The starting design was a 73-residue helical minibinder that lay against strands and loops of its target, a lipocalin-like domain-containing protein from Pseudomonas.

Target sequence: MKRNLSLALIILAATLSGCATNKPVVDPSLVGSWKGQRDENGKCQFMSWKNQFNADGTFSITFFRDAKQTQKVQTEHGTWTATNGKSVLRTNGVAAPDVYTYKLTDADTVHYVNVEKGPSADCQEDYAFDEHRIRG

Starting binder sequence: MTLTEIYEELYKKAIEAGDVDALDETFEDLKPYTNILFERRYEQIREKLEKGEVTKKDKKNFLAFFVRFMASQ

Co-folded model of the target and the binder:
Amino acid sequence: MKRNLSLALIILAATLSGCATNKPVVDPSLVGSWKGQRDENGKCQFMSWKNQFNADGTFSITFFRDAKQTQKVQTEHGTWTATNGKSVLRTNGVAAPDVYTYKLTDADTVHYVNVEKGPSADCQEDYAFDEHRIRG
Amino acid sequence: MTLTEIYEELYKKAIEAGDVDALDETFEDLKPYTNILFERRYEQIREKLEKGEVTKKDKKNFLAFFVRFMASQ
């Protein structure tokens, strides 16, 4: 009786259909939770944040007014891609992408340099920052 | 029209007219929902509007930020 083998192949083929052609390109080394901050330097005010980069190409970010991250300002959501040292974030309600170069200094530390931003960005100056992985 | 589109247009008209009172009235309608980022951007453009120093870029940046702020709500 070979019906069970045929059903298993059909089920396996159906499960593989989830590998659609429009998968987001993400860097697995950036997937997870991170915290960062932009120190005040006379051009842009202090801001800290926690972000979550998901393997499915979505992200969220929560901004705080303080370094201890107890005073929430706002939460934003969007989509991201990252490959070959370039990351592109598309935030809901924002027409222009935020684009960064990135370099991991180790598994839990990444350095970002902003290379493109739109008119809605809180800081219109050049900036760079580190993010540190948050481990649960 | 969405709430975002309504207030975006009110801000645009106030800024284009140099009307600080209209700008303030529009901000006060939304004040219970604002945060420190929006309040600072409002204060910055308000100061320029009072001085007659608002550029086209200032207007574009404020309106784009407003749409972003509303989307985060």
């Amino acid at each position: 009786m070979k019906r069970n083998l045929s059903l298993a192949l059909i089920i396996l083929a159906a499960t593989l259909s989830g590998c659609a052609t429009n998968k987001p390109v993400v860097d697995p080394s950036l997937v997870g939770s991170w915290k960062g901050q932009r120190d005040e330097n006379g051009k842009c005010q202090f801001m800290s944040w926690k972000n979550q980069f998901n393997a499915d190409g979505t992200f969220s970010i929560t901004f705080f007014r303080d370094a201890k991250q107890t005073q929430k300002v706002q939460t934003e959501h969007g989509t991201w891609t990252a490959t070959n040292g370039k990351s592109v974030l598309r935030t809901n309600g924002v027409a222009a992408p935020d684009v960064y170069t990135y370099k991991l200094t180790d598994a839990d530390t990444v350095h970002y340099v902003n290379v493109e931003k739109g008119p809605s960005a809180d800081c219109q100056e050049d900036y760079a920052f580190d993010e540190h992985r948050i481990r649960g | 029209m969405t709430l975002t589109e309504i207030y975006e247009e009110l801000y645009k008209k106030a800024i284009e007219a140099g009307d600080v009172d209209a700008l303030d009235e529009t901000f006060e309608d939304l004040k219970p929902y604002t945060n420190i980022l929006f309040e600072r951007r409002y204060e910055q453009i308000r100061e320029k509007l009072e001085k007659g120093e608002v550029t086209k870029k200032d207007k574009k940046n404020f309106l784009a930020f407003f749409v972003r702020f509303m989307a985060s709500q």

Binder loop residue N35 and helix 3 residues I36, L37 and R40 covered target Q45, M47, V73 and Q74. From helix 4, K60, N61 and A64 rested on the target loop around P119 and S120, R68 formed a salt bridge with target E76, and S72 met target Q74. All structures and effects described here were computed, and none came from a binding experiment. Each design mutated the best binder so far, termed the baseline, and was compared with it.

Design 1 introduced L37M in helix 3, where the leucine had packed against target M47 and V73. The predicted effect was neutral, and the baseline was kept. Methionine retained both contacts and reached target Q74 and D122, but its longer reach apparently added little by itself.

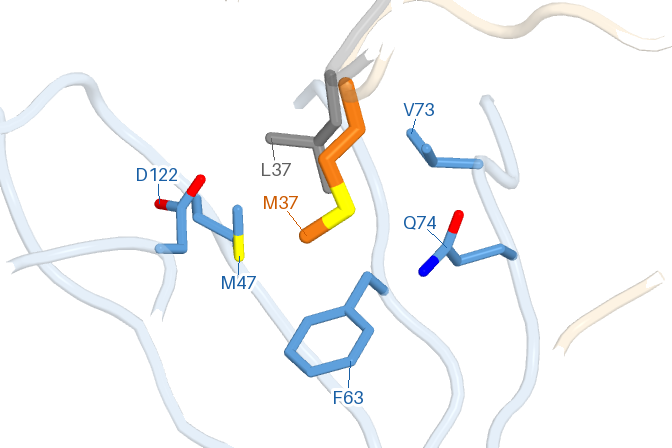
L37M beside target M47, F63, V73, Q74 and D122, with the old side chain in gray, the new one in orange and target residues in blue. Dashes in these pictures mark polar contacts in a single prediction; the discussion ignores those that don't recur across predictions.

Design 2, L37M+S72A, paired the same mutation with replacement of the helix 4 serine lying against target Q74. It scored above the baseline, and both mutations were carried forward. M37 sat against target M47, F63 and V73, A72 stayed on target Q74, and binder F65 gained contact with target S120. Since L37M alone had been neutral, the gain probably came from S72A or from the combination, perhaps because alanine favors a helix more than serine does.

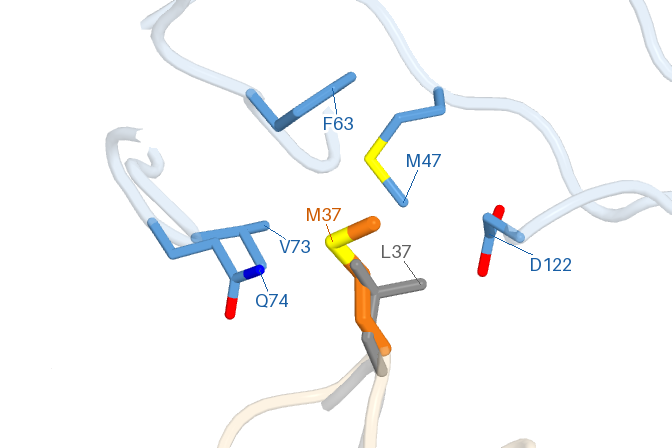
L37M in design 2, with target M47, F63, V73, Q74 and D122.

In design 3, R68E reversed the charge of a helix 4 residue that had paired with target E76 and touched target V94 and S120. The predicted effect was strongly negative, and the binder could not be placed reliably. Glutamate probably both removed the salt bridge and repelled target E76.

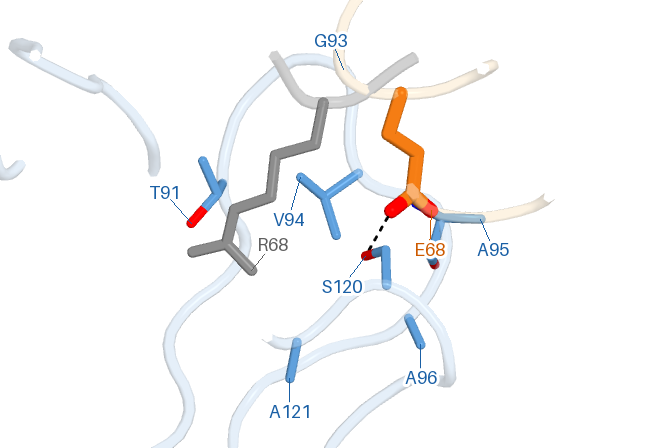
R68E with target T91, V94, S120 and their neighbors.

Design 4 carried R41K+K60R+N61I. In helix 3, R41 had hydrogen-bonded to the backbone of target A121, while K60 and N61 had both leaned on target P119. The predicted effect was positive, making this the new baseline. K41 packed against target D122 and bonded to its backbone, R60 remained on target P119, and I61 spanned target P119 and Q124. A nonpolar isoleucine plausibly suited the proline ring, although the three contributions were not separated.

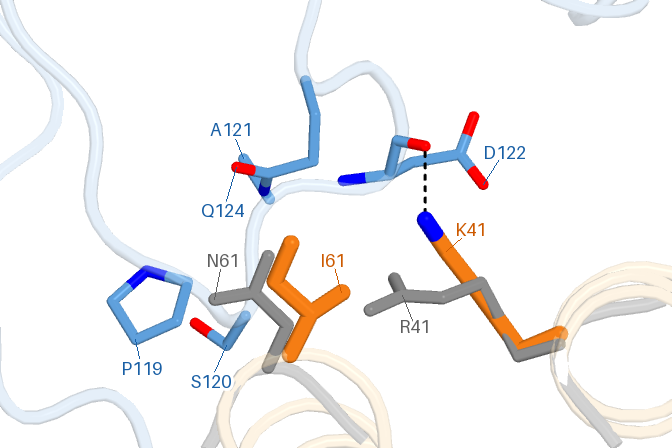
R41K and N61I with target P119, S120, A121, D122 and Q124.

Design 5, I36K+K41S, altered two helix 3 residues: I36, which had rested on target R65 and V73, and K41, the partner of target D122. It scored far below the baseline and yielded no dependable binding pose. Lysine may have been repelled by target R65, and serine may have been too short to reach target D122.

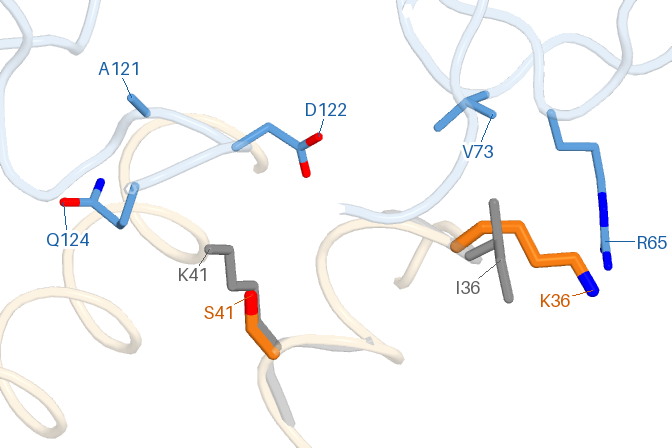
I36K and K41S laid onto the earlier design's pose, with target R65, V73, A121, D122 and Q124.

Design 6 made the single mutation I36L, exchanging the isoleucine on target R65 and V73 for its isomer. The predicted effect was large and negative. Leucine kept target R65 but lost target V73, and binder F65 lost its contact with target D122. Hydrophobicity alone therefore seemed insufficient, and the fit probably depended on isoleucine branching close to the backbone.

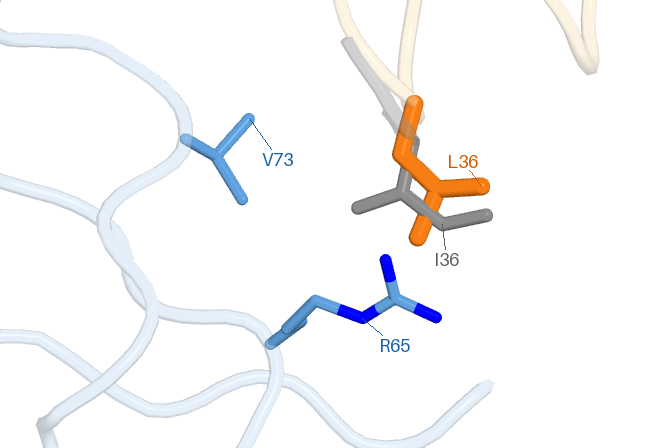
I36L with target R65 and V73.

In design 7, F65S removed a helix 4 aromatic ring that had lain against target S120 and D122. This design scored above the baseline and replaced it. Serine only grazed target P119 and S120, but binder R68 gained a salt bridge with target D98 and traded its hydrogen bond to the backbone of target S120 for one to the side chain. Removing bulk beside this polar loop may have let the arginine settle more favorably.

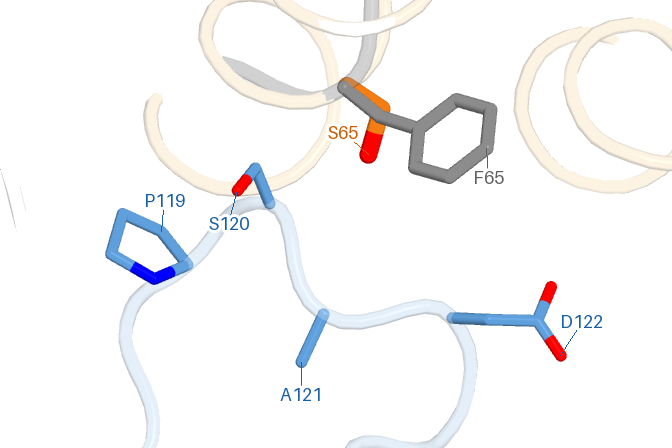
F65S with target P119, S120, A121 and D122.

Design 8 combined I36E+R68E. I36 had contacted target R65 and V73, and R68 had bridged target E76 and D98 while touching target V94 and S120. The design scored far below the baseline, and the binder shifted. E36 made only marginal contact, E68 hydrogen-bonded to target A95 and S120 with no salt bridges, and binder N35 lost its hold on target V73 and Q74. As in design 3, an acid at binder position 68 appeared poorly matched to the acidic patch, though I36E may also have contributed.

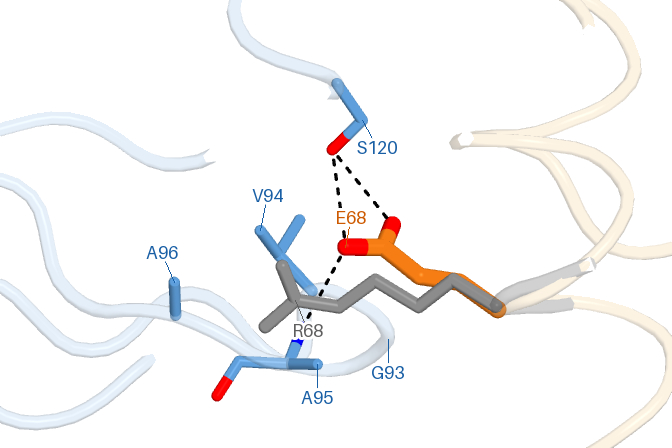
R68E with target G93, V94, A95, A96 and S120, the old binder laid onto the new pose.

Design 9 introduced Y11F in helix 1, at a tyrosine with no persistent target contact. It scored about level with the baseline and was not retained. Phenylalanine likewise made no lasting contact, so the missing hydroxyl probably mattered little to the interface.

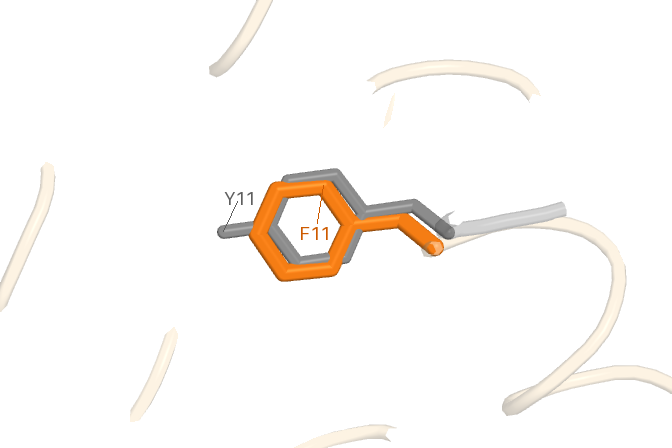
Y11F, with no target residue near enough to be drawn.

Design 10 carried R40I+A64Y+F69A. R40 had hydrogen-bonded to target Q45, A64 had sat against target P119 and S120, and F69 in helix 4 had only brushed target Q74. The predicted effect was strongly negative, leaving the binder's placement uncertain. Crowding of the target loop by tyrosine, loss of the arginine's hydrogen bond and looser packing within the binder were all possible causes.

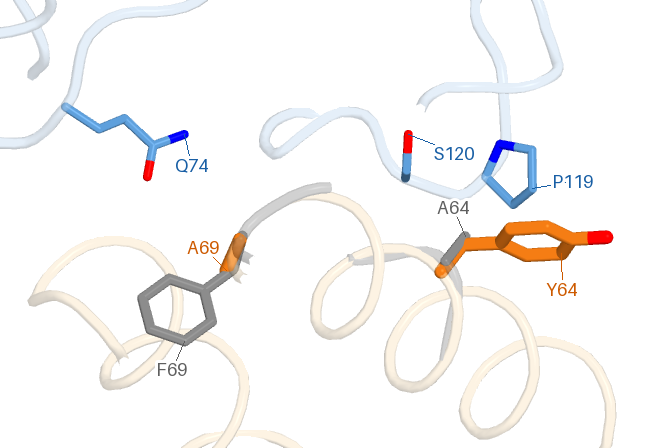
A64Y and F69A with target Q74, P119 and S120.

Design 11 was N35M+K41R+I61S. N35 had hydrogen-bonded to target Q74 and the backbone of target V73, K41 had engaged target D122, and I61 had covered target P119 and Q124. It scored far below the baseline. M35 kept contact but made neither hydrogen bond, R41 merely skimmed the target loop, and S61 bonded to the backbone of target P119 without reaching target Q124. Binder R68 also lost its salt bridge with target D98. The new hydrogen bond apparently did not offset these combined losses.

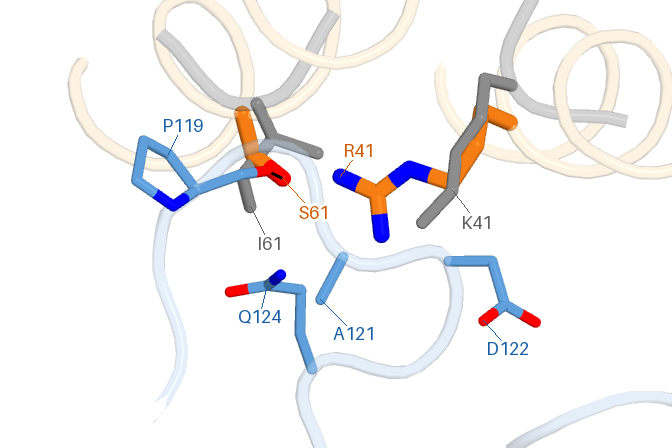
K41R and I61S with target P119, A121, D122 and Q124.

In design 12, R60E reversed the charge of a helix 4 residue resting on target P119. The predicted effect was negligible, and the baseline stood. Glutamate kept that contact, while binder R40 came near the like-charged target R38. Packing against proline probably relied on the side chain's carbon stem more than on its charge.

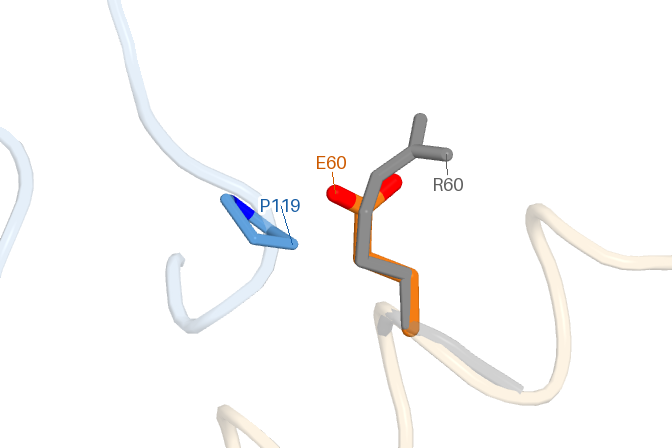
R60E with target P119.

Design 13, I36L+K41D+R68L, changed the residues that had respectively contacted target R65 and V73, target D122, and target E76 and D98. It scored far below the baseline, and no reliable complex emerged. I36L had already been unfavorable alone. In addition, D41 may have repelled target D122, and L68 could form no salt bridges.

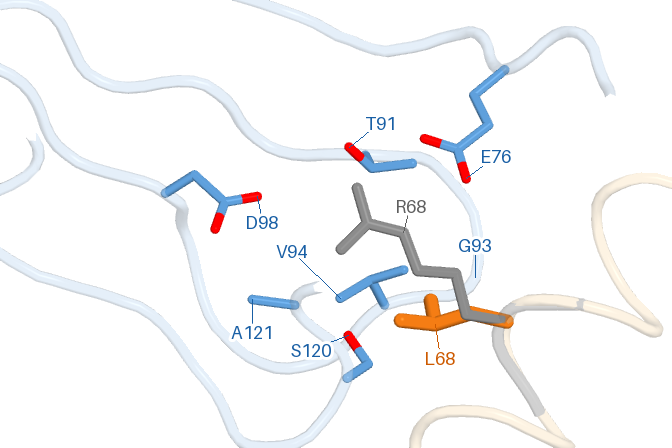
R68L laid onto the earlier design's pose, with target E76, V94, D98, S120 and their neighbors.

Design 14 made I36D+R68F, replacing the isoleucine on target R65 and V73 and the arginine paired with target E76 and D98. A large negative effect was predicted, with the binding pose unresolved. The pair put a charge beside a valine and a nonpolar ring beside two acids, and either mismatch could have been responsible.

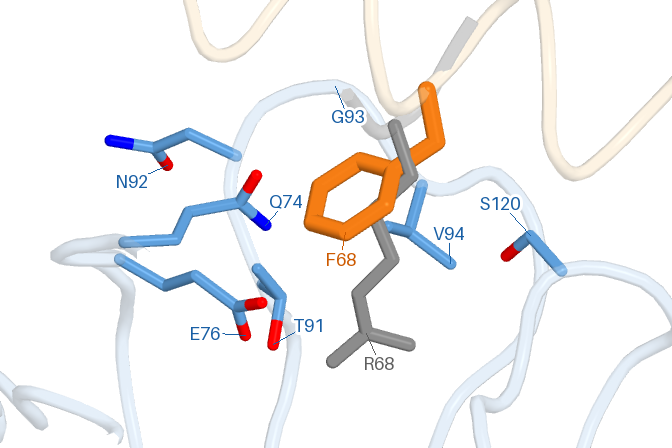
R68F with target Q74, E76, V94, S120 and their neighbors.

Design 15 carried N35Y+S65L+A72Q. N35 had hydrogen-bonded to target V73 and Q74, S65 had lightly touched target P119 and S120, and A72 had packed against target Q74. The design scored far below the baseline and could not be positioned with confidence. All three side chains grew, so crowding was plausible, as was loss of the asparagine's hydrogen bonds.

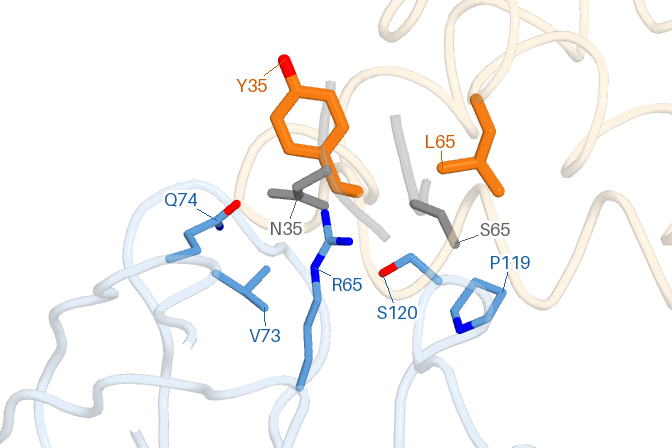
N35Y and S65L with target R65, V73, Q74, P119 and S120.

Design 16, Y11F+D21K, mutated residues in helices 1 and 2 that had made no consistent target contact. The predicted effect was neutral, and the baseline was unchanged. Neither new residue engaged the target steadily, which probably explained the tolerance even of a charge reversal.

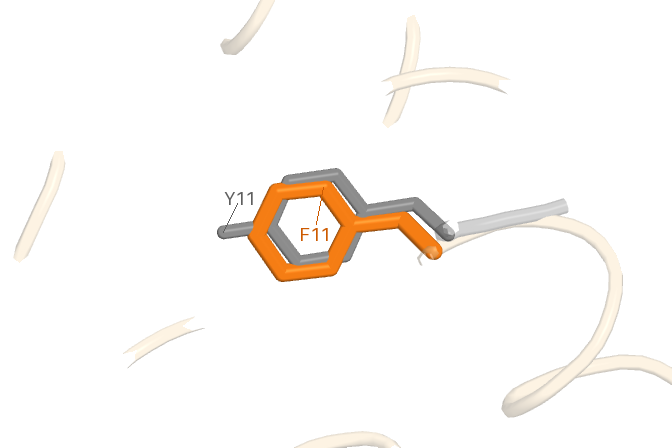
Y11F in design 16, with no target residue close enough to be drawn.

The best design overall was design 7, which carried L37M+R41K+K60R+N61I+F65S+S72A. It scored far above the starting design, and its interface was predicted with confidence.

Final binder sequence: MTLTEIYEELYKKAIEAGDVDALDETFEDLKPYTNIMFERKYEQIREKLEKGEVTKKDKRIFLASFVRFMAAQ

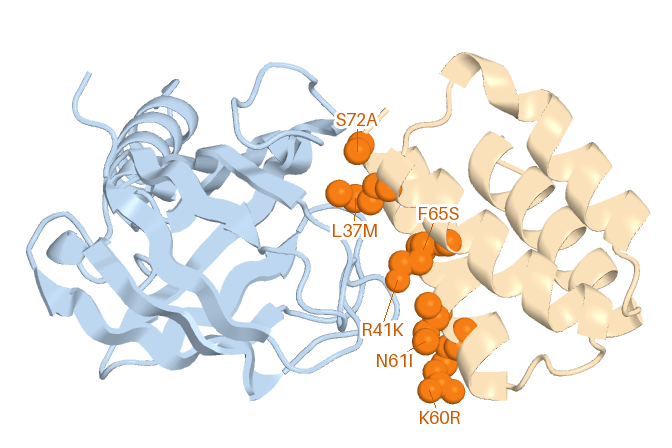
The whole final complex, with the target in pale blue, the binder in pale orange and side chains that differ from the start as orange spheres.

Taken together, the predictions favored a binder with arginine at position 68, facing target E76 and D98, and isoleucine at 36, fitted against target R65 and V73. Single mutations supported both, as well as serine over phenylalanine at 65. Combined mutations gave less direct support to a hydrogen-bonding asparagine at 35, methionine at 37 on the hydrophobic patch of target M47, F63 and V73, arginine at 40 by target Q45, lysine at 41 by target D122, isoleucine at 61 on target P119, and small alanines at 64 and 72. Binder positions 11, 21 and 60 tolerated the changes tried. The predictions disfavored acidic or nonpolar residues at 68, charged residues or even leucine at 36, and combinations that added bulk at 35, 64, 65 or 72.